Side-chain substitutions in a minibinder against an Acinetobacter glutamine amidotransferase-related protein

An aspartate sits in a loop beside a largely hydrophobic patch on the target, a glutamine amidotransferase-related protein from Acinetobacter. The sequence used here may represent one domain of it.

Target: MSTTNAFPKTIYAIQHLAFEDLGSLEDVFYQLGFRVRYFEAGVDDLTAAFAHDGLTIILGGPIGVYETEDYPFLKAEIALLKQRLAADKPTLGICLGAQLIAYALG

Starting binder, 85 residues: MDIVIYGKSEEKLKEFLEEYGEFIIYAFFDEEPSEIESLEDFVEALRSKGYDVEKEENEDAPEGYREFVLKVKDPGIRFVVSIEQ

The two are predicted to dock like this:
């Protein structure tokens, strides 16, 4: 059973290579009534994070968006991201995440 | 720092900013802005707090998209706002 309006909104954040989290931004999110749930690209199944009706934040990482041979999980992440953007769900990309959105849009 | 925001239409971008615009400004700038209902409100909220915001349309946007680049000089954040045509 899903949680109701009595609980804070959840932000899903996608990490790459366990490199970065939201850091001090996480405290601000809590002050605004949000919770943060992290997903690790290439480790976790990202389906739920990209199907999420609330905000999904795509974080940075120490890799380039075009390095799909060295990091094959990027292909699956980009495919899910394309579906999310087509479904018009709220998405924010930071650094690598910004590049992933730009790449997904074409 | 680069941040990308996408809207499937101008109306959808407005909906995104209405729900998350205040959150973004508070999170990245530690400012408590007034309500934000548009990209213009987003820029004005930052300018009213004293930030130097340059807004330009990106002539090199991907085919089928309009892009606006918002450069906030200090703390050096660049928002790329893409809208599908």
């Amino acid at each position: 059973m899903s949680t109701t309006n009595a609980f804070p909104k959840t932000i899903y954040a996608i990490q790459h290579l366990a490199f970065e989290d939201l850091g001090s931004l996480e405290d601000v999110f809590y002050q605004l009534g949000f919770r943060v749930r992290y997903f690790e690209a290439g480790v976790d199944d990202l389906t739920a994070a990209f199907a999420h009706d609330g905000l999904t934040i795509i974080l940075g990482g120490p890799i380039g968006v075009y390095e799909t041979e060295d990091y094959p999980f990027l292909k699956a992440e980009i495919a899910l991201l394309k579906q999310r953007l087509a479904a018009d769900k709220p998405t924010l990309g930071i650094c690598l995440g910004a590049q992933l959105i730009a790449y997904a849009l074409g | 720092m680069d941040i990308v925001i996408y809207g499937k239409s101008e109306e959808k971008l407005k909906e995104f900013l209405e729900e998350y615009g205040e959150f973004i400004i508070y999170a990245f700038f530690d400012e408590e802005p007034s309500e934000i209902e548009s990209l213009e409100d987003f820029v004005e909220a930052l300018r009213s707090k004293g930030y130097d915001v340059e807004k330009e349309e990106n002539e090199d946007a991907p085919e089928g998209y309009r892009e606006f680049v918002l450069k906030v000089k200090d703390p050096g954040i660049r928002f790329v706002v893409s809208i599908e045509q």

All structures and outcomes here are computed, and no binding has been measured. The binder's first strand pairs with the target's backbone at Gly93 and Cys95, while its first helix covers the neighboring hydrophobic surface. Each mutant is built on, and compared with, the best design so far, called the baseline. Substitutions always refer to the binder.

1. The first mutant is V4R/Y20F/F28L/F79L. Val4 lies against target Ala98 and Ile101, and Phe28 against target Leu25, Leu92 and Ile94. Tyr20 contacts target Phe34, Leu55 and Pro90 and hydrogen-bonds to the Leu55 backbone, while Phe79 has no stable target contact. The calculation disfavors the combination. Arg4 extends to target Ala102, Phe20 loses the hydrogen bond, and Leu28 disengages. A charge among nonpolar groups or the lost contacts could be responsible.

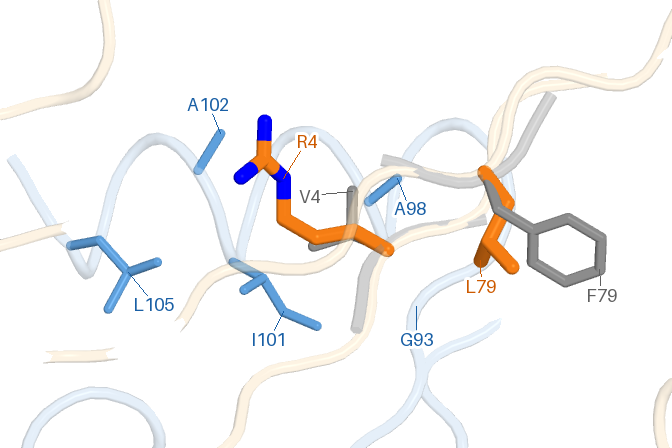
V4R and F79L are shown with target Gly93, Ala98, Ile101, Ala102 and Leu105, with old side chains in gray, new ones in orange and target residues in blue. The close-ups each come from a single predicted structure, whose polar contacts are dashed; the discussion ignores those that don't recur across predictions.

2. Y20L alone replaces the tyrosine that spans target Phe34, Leu55 and Pro90. This mutant is also disfavored. Leu20 touches target Phe7 and Leu55 but gives up Phe34, Pro90 and the hydrogen bond, and the binder's Phe16 loses target Leu55. Leucine is probably too small to cover this patch, and it has no side-chain hydrogen-bond donor.

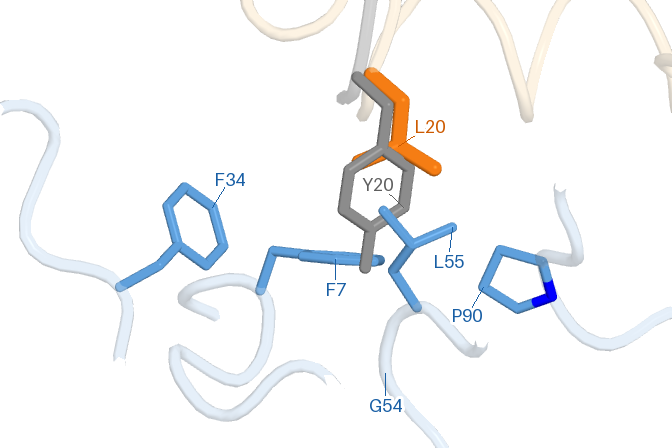
Y20L is shown with target Phe7, Phe34, Gly54, Leu55 and Pro90.

3. V4A trims the strand residue facing target Ala98 and Ile101. The calculation favors it, and it becomes the baseline. Ala4 keeps both contacts and the backbone hydrogen bond to target Gly93, so the contacts do not explain the gain. A methyl group may simply fit more easily beneath the target's helix.

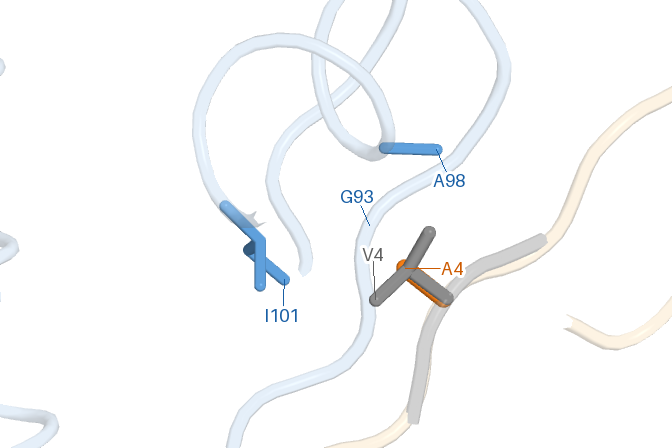
V4A is shown with target Gly93, Ala98 and Ile101.

4. In M1I/A4F/G7P/E19R, the old residues are Met1 on target Ile94, Ala4 on target Ala98 and Ile101, Gly7 grazing target Asp88, and Glu19 in a salt bridge with target Lys9. The result is disfavored. Phe4 reaches on to target Ala102 and Leu105, but the binder's Tyr65 loses Leu105, Ile1 makes only glancing contact, and Arg19 trades the salt bridge for target Phe7. Crowding at position 4 is one of several plausible causes.

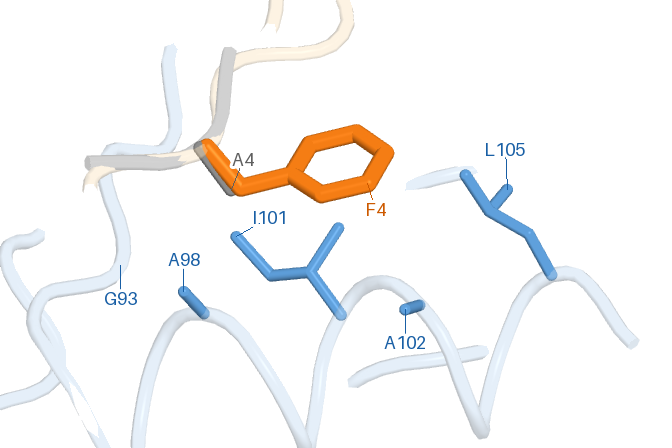
A4F is shown with target Gly93, Ala98, Ile101, Ala102 and Leu105.

5. Y6F/G7R/P33V changes Tyr6, which rests on target Leu85 and Leu105, along with Gly7 beside target Asp88 and Pro33, which has no lasting target contact. Favored by the calculation, this mutant is the new baseline. Phe6 keeps both leucines, and Val33 stays clear of the target. Arg7 forms a salt bridge with target Asp88 and a hydrogen bond to its backbone. That pairing is the likeliest source of the gain, although no mutant isolates it.

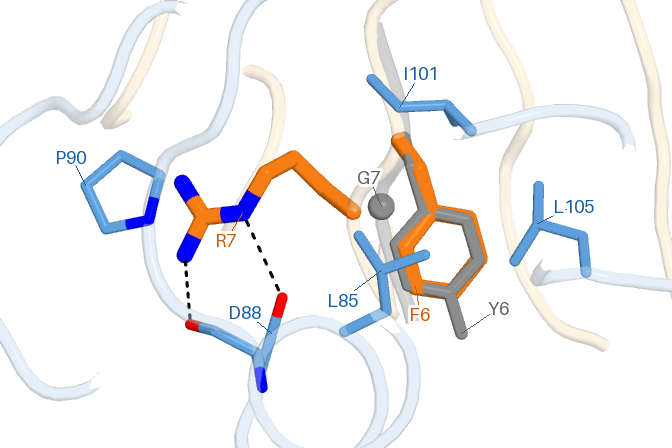
Y6F and G7R are shown with target Leu85, Asp88, Pro90, Ile101 and Leu105.

6. A4F/I5K/Y26D alters Ala4 by target Ala98 and Ile101, Ile5 on target Leu92, and Tyr26, which touches target Val28 and hydrogen-bonds to Gln31. The calculation strongly disfavors it, and no reliable binding arrangement emerges. Bulk at position 4 and new charges on hydrophobic surface could each disrupt the interface.

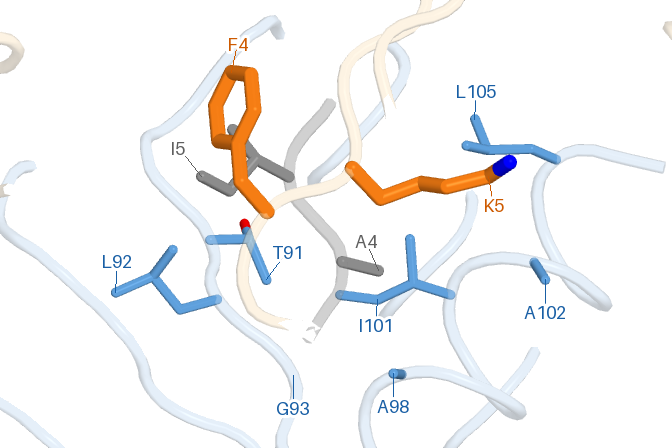
A4F and I5K are shown with target Thr91, Leu92, Gly93, Ala98, Ile101, Ala102 and Leu105.

7. D2E/I5V/K12R makes conservative changes to Asp2, backbone-paired with target Cys95, Ile5 on target Leu92, and Lys12 against target Asp88. The calculation is indifferent, so the baseline stays. Glu2 adds contact with target Ala98 and Arg12 forms a salt bridge with Asp88, while Val5 loses Leu92 and only brushes Thr91. The gains and the loss may cancel, or all may be minor.

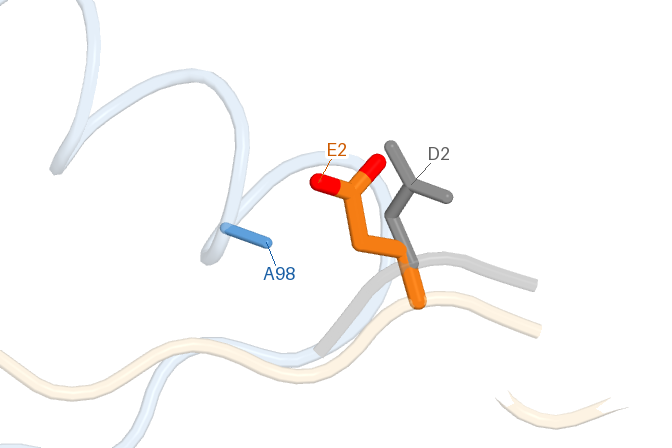
D2E is shown with target Ala98.

8. I3S/Y20L/F23W replaces Ile3 on target Leu92, Tyr20 on target Phe34, Leu55 and Pro90, and Phe23 on target Phe29 and Leu32. This set is strongly disfavored, and the binder cannot be placed with confidence. Y20L was already unfavorable alone. A polar serine on the strand and a bulky tryptophan on the helix may compound the problem.

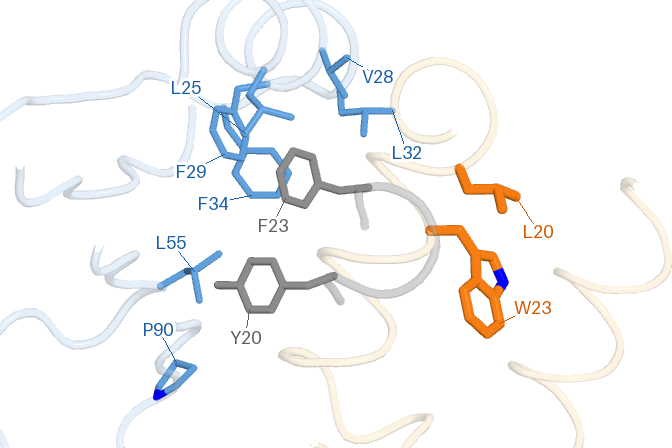
F23W and Y20L are shown with target Leu25, Val28, Phe29, Leu32, Phe34, Leu55 and Pro90, with the mutant laid onto the baseline's pose.

9. Next comes K8F/F16L/E19L/A27L. Lys8 hydrogen-bonds with target Ala86 and Asp88, Phe16 covers target Leu55 and Pro90, Glu19 pairs with target Lys9, and Ala27 skims target Leu25 and Val28. The calculation comes out heavily against the mutant. Phe8 lies along target Asp88, Lys89 and Pro90 without hydrogen bonds, Leu16 keeps only Pro90, and Leu19 moves to Phe7. Leu27 gains target Leu25 and Phe29, but the binder's Arg7 loses its bonds to Asp88. New hydrophobic contact apparently cannot replace the polar network around this loop.

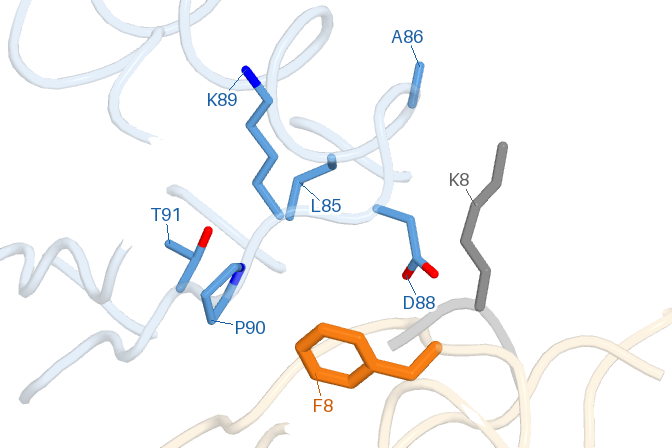
K8F is shown with target Leu85, Ala86, Asp88, Lys89, Pro90 and Thr91.

10. F6Y/E19D/Y20W/F28S changes Phe6 on target Leu85 and Leu105, Glu19 at target Lys9, Tyr20 at target Phe34, Leu55 and Pro90, and Phe28 on target Ile94. The mutant is neither favored nor disfavored and is not kept. Tyr6 retains both leucines, Asp19 and Ser28 lose touch with the target, and Trp20 covers target Ile11, Phe34 and Leu55 without the hydrogen bond. A large ring may be enough at position 20, and the contacts at 19 and 28 look dispensable in this combination.

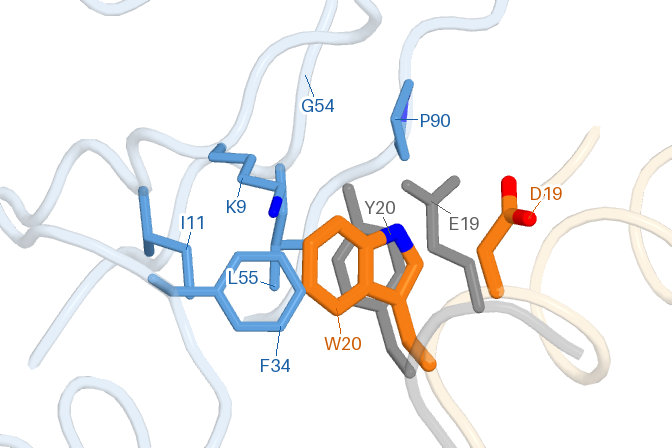
Y20W and E19D are shown with target Lys9, Ile11, Phe34, Gly54, Leu55 and Pro90.

11. D2E/I3L/F23L/Y26A involves Asp2 opposite target Cys95, Ile3 on target Leu92, Phe23 on target Phe29 and Leu32, and Tyr26 at target Val28 and Gln31. The calculation favors this mutant, and all its substitutions enter the baseline. Glu2 adds target Ala98, Leu3 shifts to Ile94, Leu23 adds Phe34, and Ala26 makes only faint contact. The binder's Ala27 and Phe28 gain target Phe29 and Leu92, respectively, while Glu19 loses its salt bridge. Smaller side chains may let the helix settle better, but no single substitution can be credited.

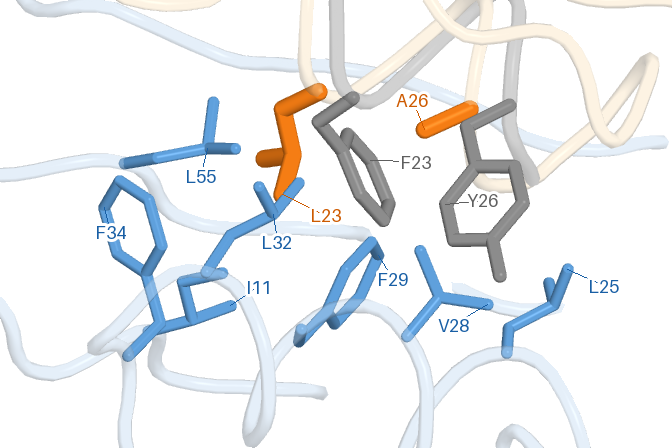
F23L and Y26A are shown with target Ile11, Leu25, Val28, Phe29, Leu32, Phe34 and Leu55.

12. K12Q removes the charge from a lysine lying against target Asp88. The calculation shows no clear preference, and Lys12 stays. Gln12 makes the same contact. With the binder's Arg7 already paired to Asp88, a positive charge here seems unnecessary.

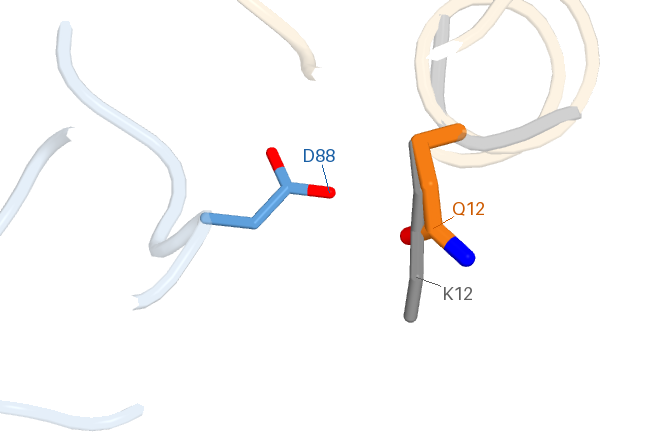
K12Q is shown with target Asp88.

13. F6Y/R7S/K8P/Y20E replaces Phe6 on target Leu85 and Leu105, Arg7 and Lys8 at the target's Asp88 loop, and Tyr20 on the patch around target Leu55. It is strongly disfavored, and the binder docks differently. Tyr6 now meets target Ala98, while Ser7, Pro8 and Glu20 hold no stable contact. Since tyrosine at position 6 was tolerated earlier, losing the loop and helix anchors together is the likelier cause.

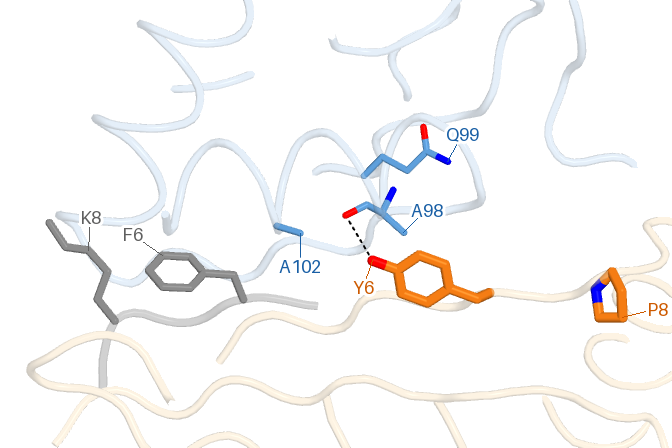
F6Y and K8P are shown with target Ala98, Gln99 and Ala102, with the baseline binder laid onto the new pose.

14. L3Y/I5Y/Y20M changes Leu3 on target Ile94, Ile5 on target Leu92, and Tyr20 on target Phe34, Leu55 and Pro90. The calculation disfavors it by a wide margin and yields no trustworthy pose. The tyrosines may overcrowd the strand, while methionine takes away the ring at position 20.

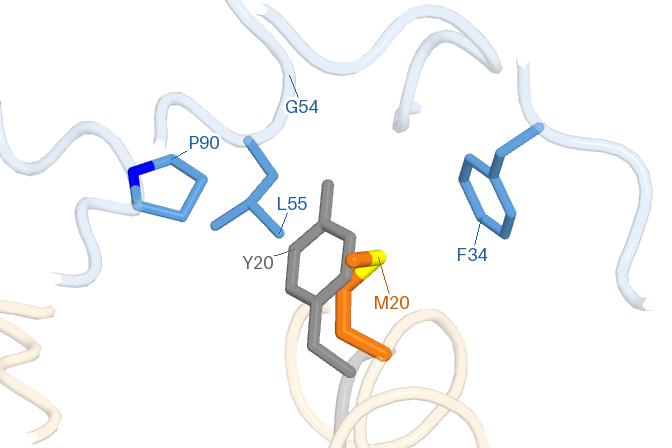
Y20M is shown with target Phe34, Gly54, Leu55 and Pro90.

15. R7L/L23F/K73R alters Arg7, bonded to target Asp88, Leu23 on target Phe29, Leu32 and Phe34, and Lys73, which has no steady partner on the target. The mutant is disfavored. Phe23 adds target Ile11 and Leu55, and Arg73 stays out of contact. Leu7 merely grazes Asp88, and the binder's Lys8 loses its hydrogen bond to target Ala86. The weakened loop contacts probably matter, though the larger residue at 23 may contribute.

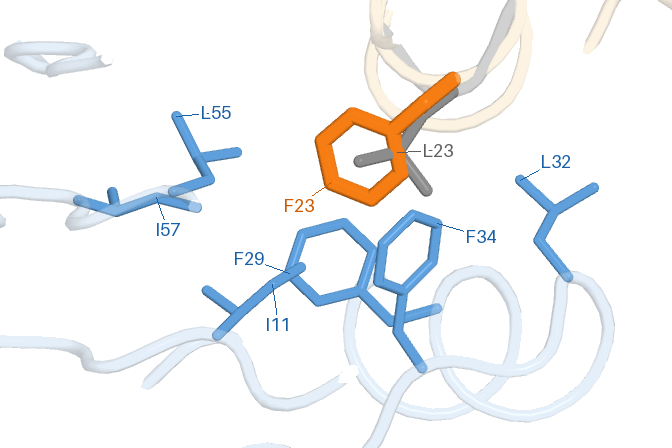
L23F is shown with target Ile11, Phe29, Leu32, Phe34, Leu55 and Ile57.

16. Y65N shortens a residue on the binder's third strand that touches target Leu105. The outcome is essentially unchanged, and so is the baseline. Asn65 loses the contact, which suggests that it contributes little.

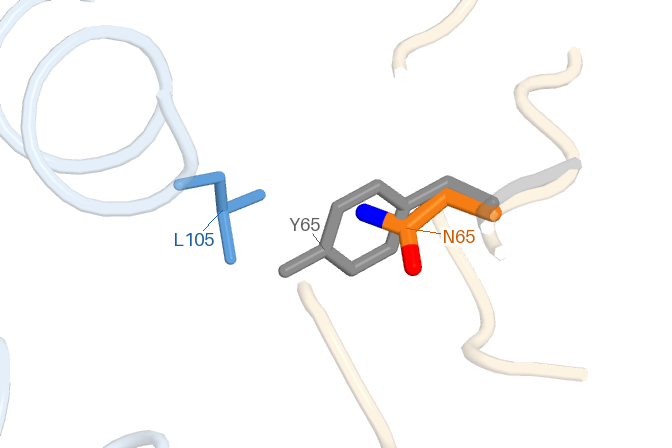
Y65N is shown with target Leu105.

17. Y65F removes only the hydroxyl from the same tyrosine beside target Leu105. Again the calculation leans neither way, and Tyr65 remains. Phe65 keeps the contact, so neither ring nor hydroxyl appears decisive here.

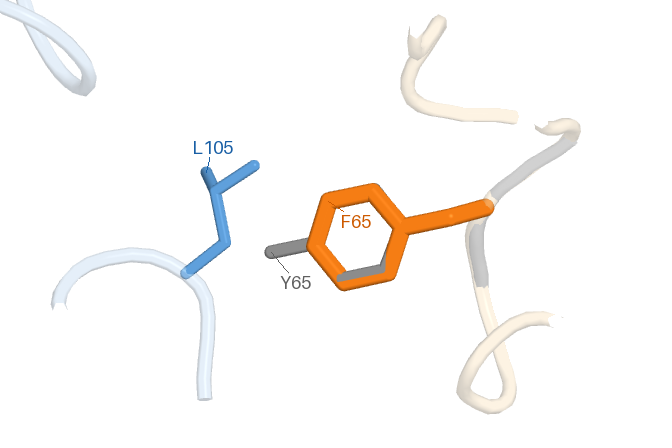
Y65F is shown with target Leu105.

The best design is mutant 11, which carries D2E/I3L/V4A/Y6F/G7R/F23L/Y26A/P33V. The calculation strongly favors it over the starting binder and predicts its interface with confidence.

Final binder: MELAIFRKSEEKLKEFLEEYGELIIAAFFDEEVSEIESLEDFVEALRSKGYDVEKEENEDAPEGYREFVLKVKDPGIRFVVSIEQ

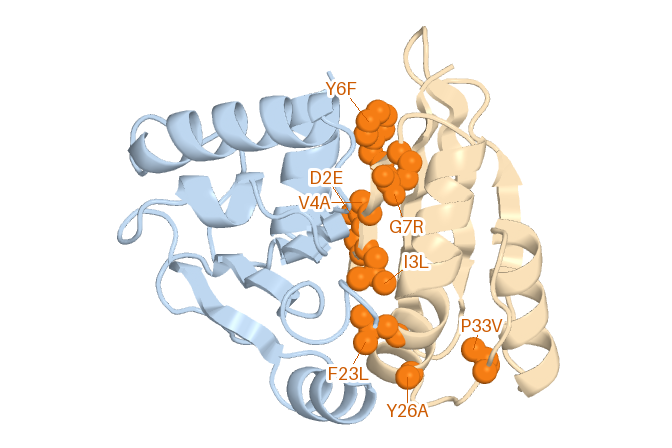
The final complex is shown with the target in pale blue, the binder in pale orange and the side chains that differ from the start as orange spheres.

The predictions favor a binder strand paired with target Gly93 and Cys95, with alanine at position 4 facing target Ala98. Medium aliphatic residues at 3 and 5 suit target Ile94 and Leu92, and an aromatic ring at 6 suits target Leu85 and Leu105. At the target's Asp88 loop, the preferred designs have arginine at 7 and keep Lys8.

On the binder's helix, the predictions favor a large aromatic residue, tyrosine or perhaps tryptophan, at position 20 over target Phe34 and Leu55, with Phe16 alongside. Leu23 and Ala26 suit the surface around target Phe29 and Leu32, though that evidence comes from a combined mutant. Binder positions 12 and 65 tolerate change, and 19 and 28 may too. The predictions argue against a nonaromatic residue at 20 and, less directly, against bulk at positions 3 to 5, new charges on the hydrophobic surface, and loss of the polar contacts around target Asp88.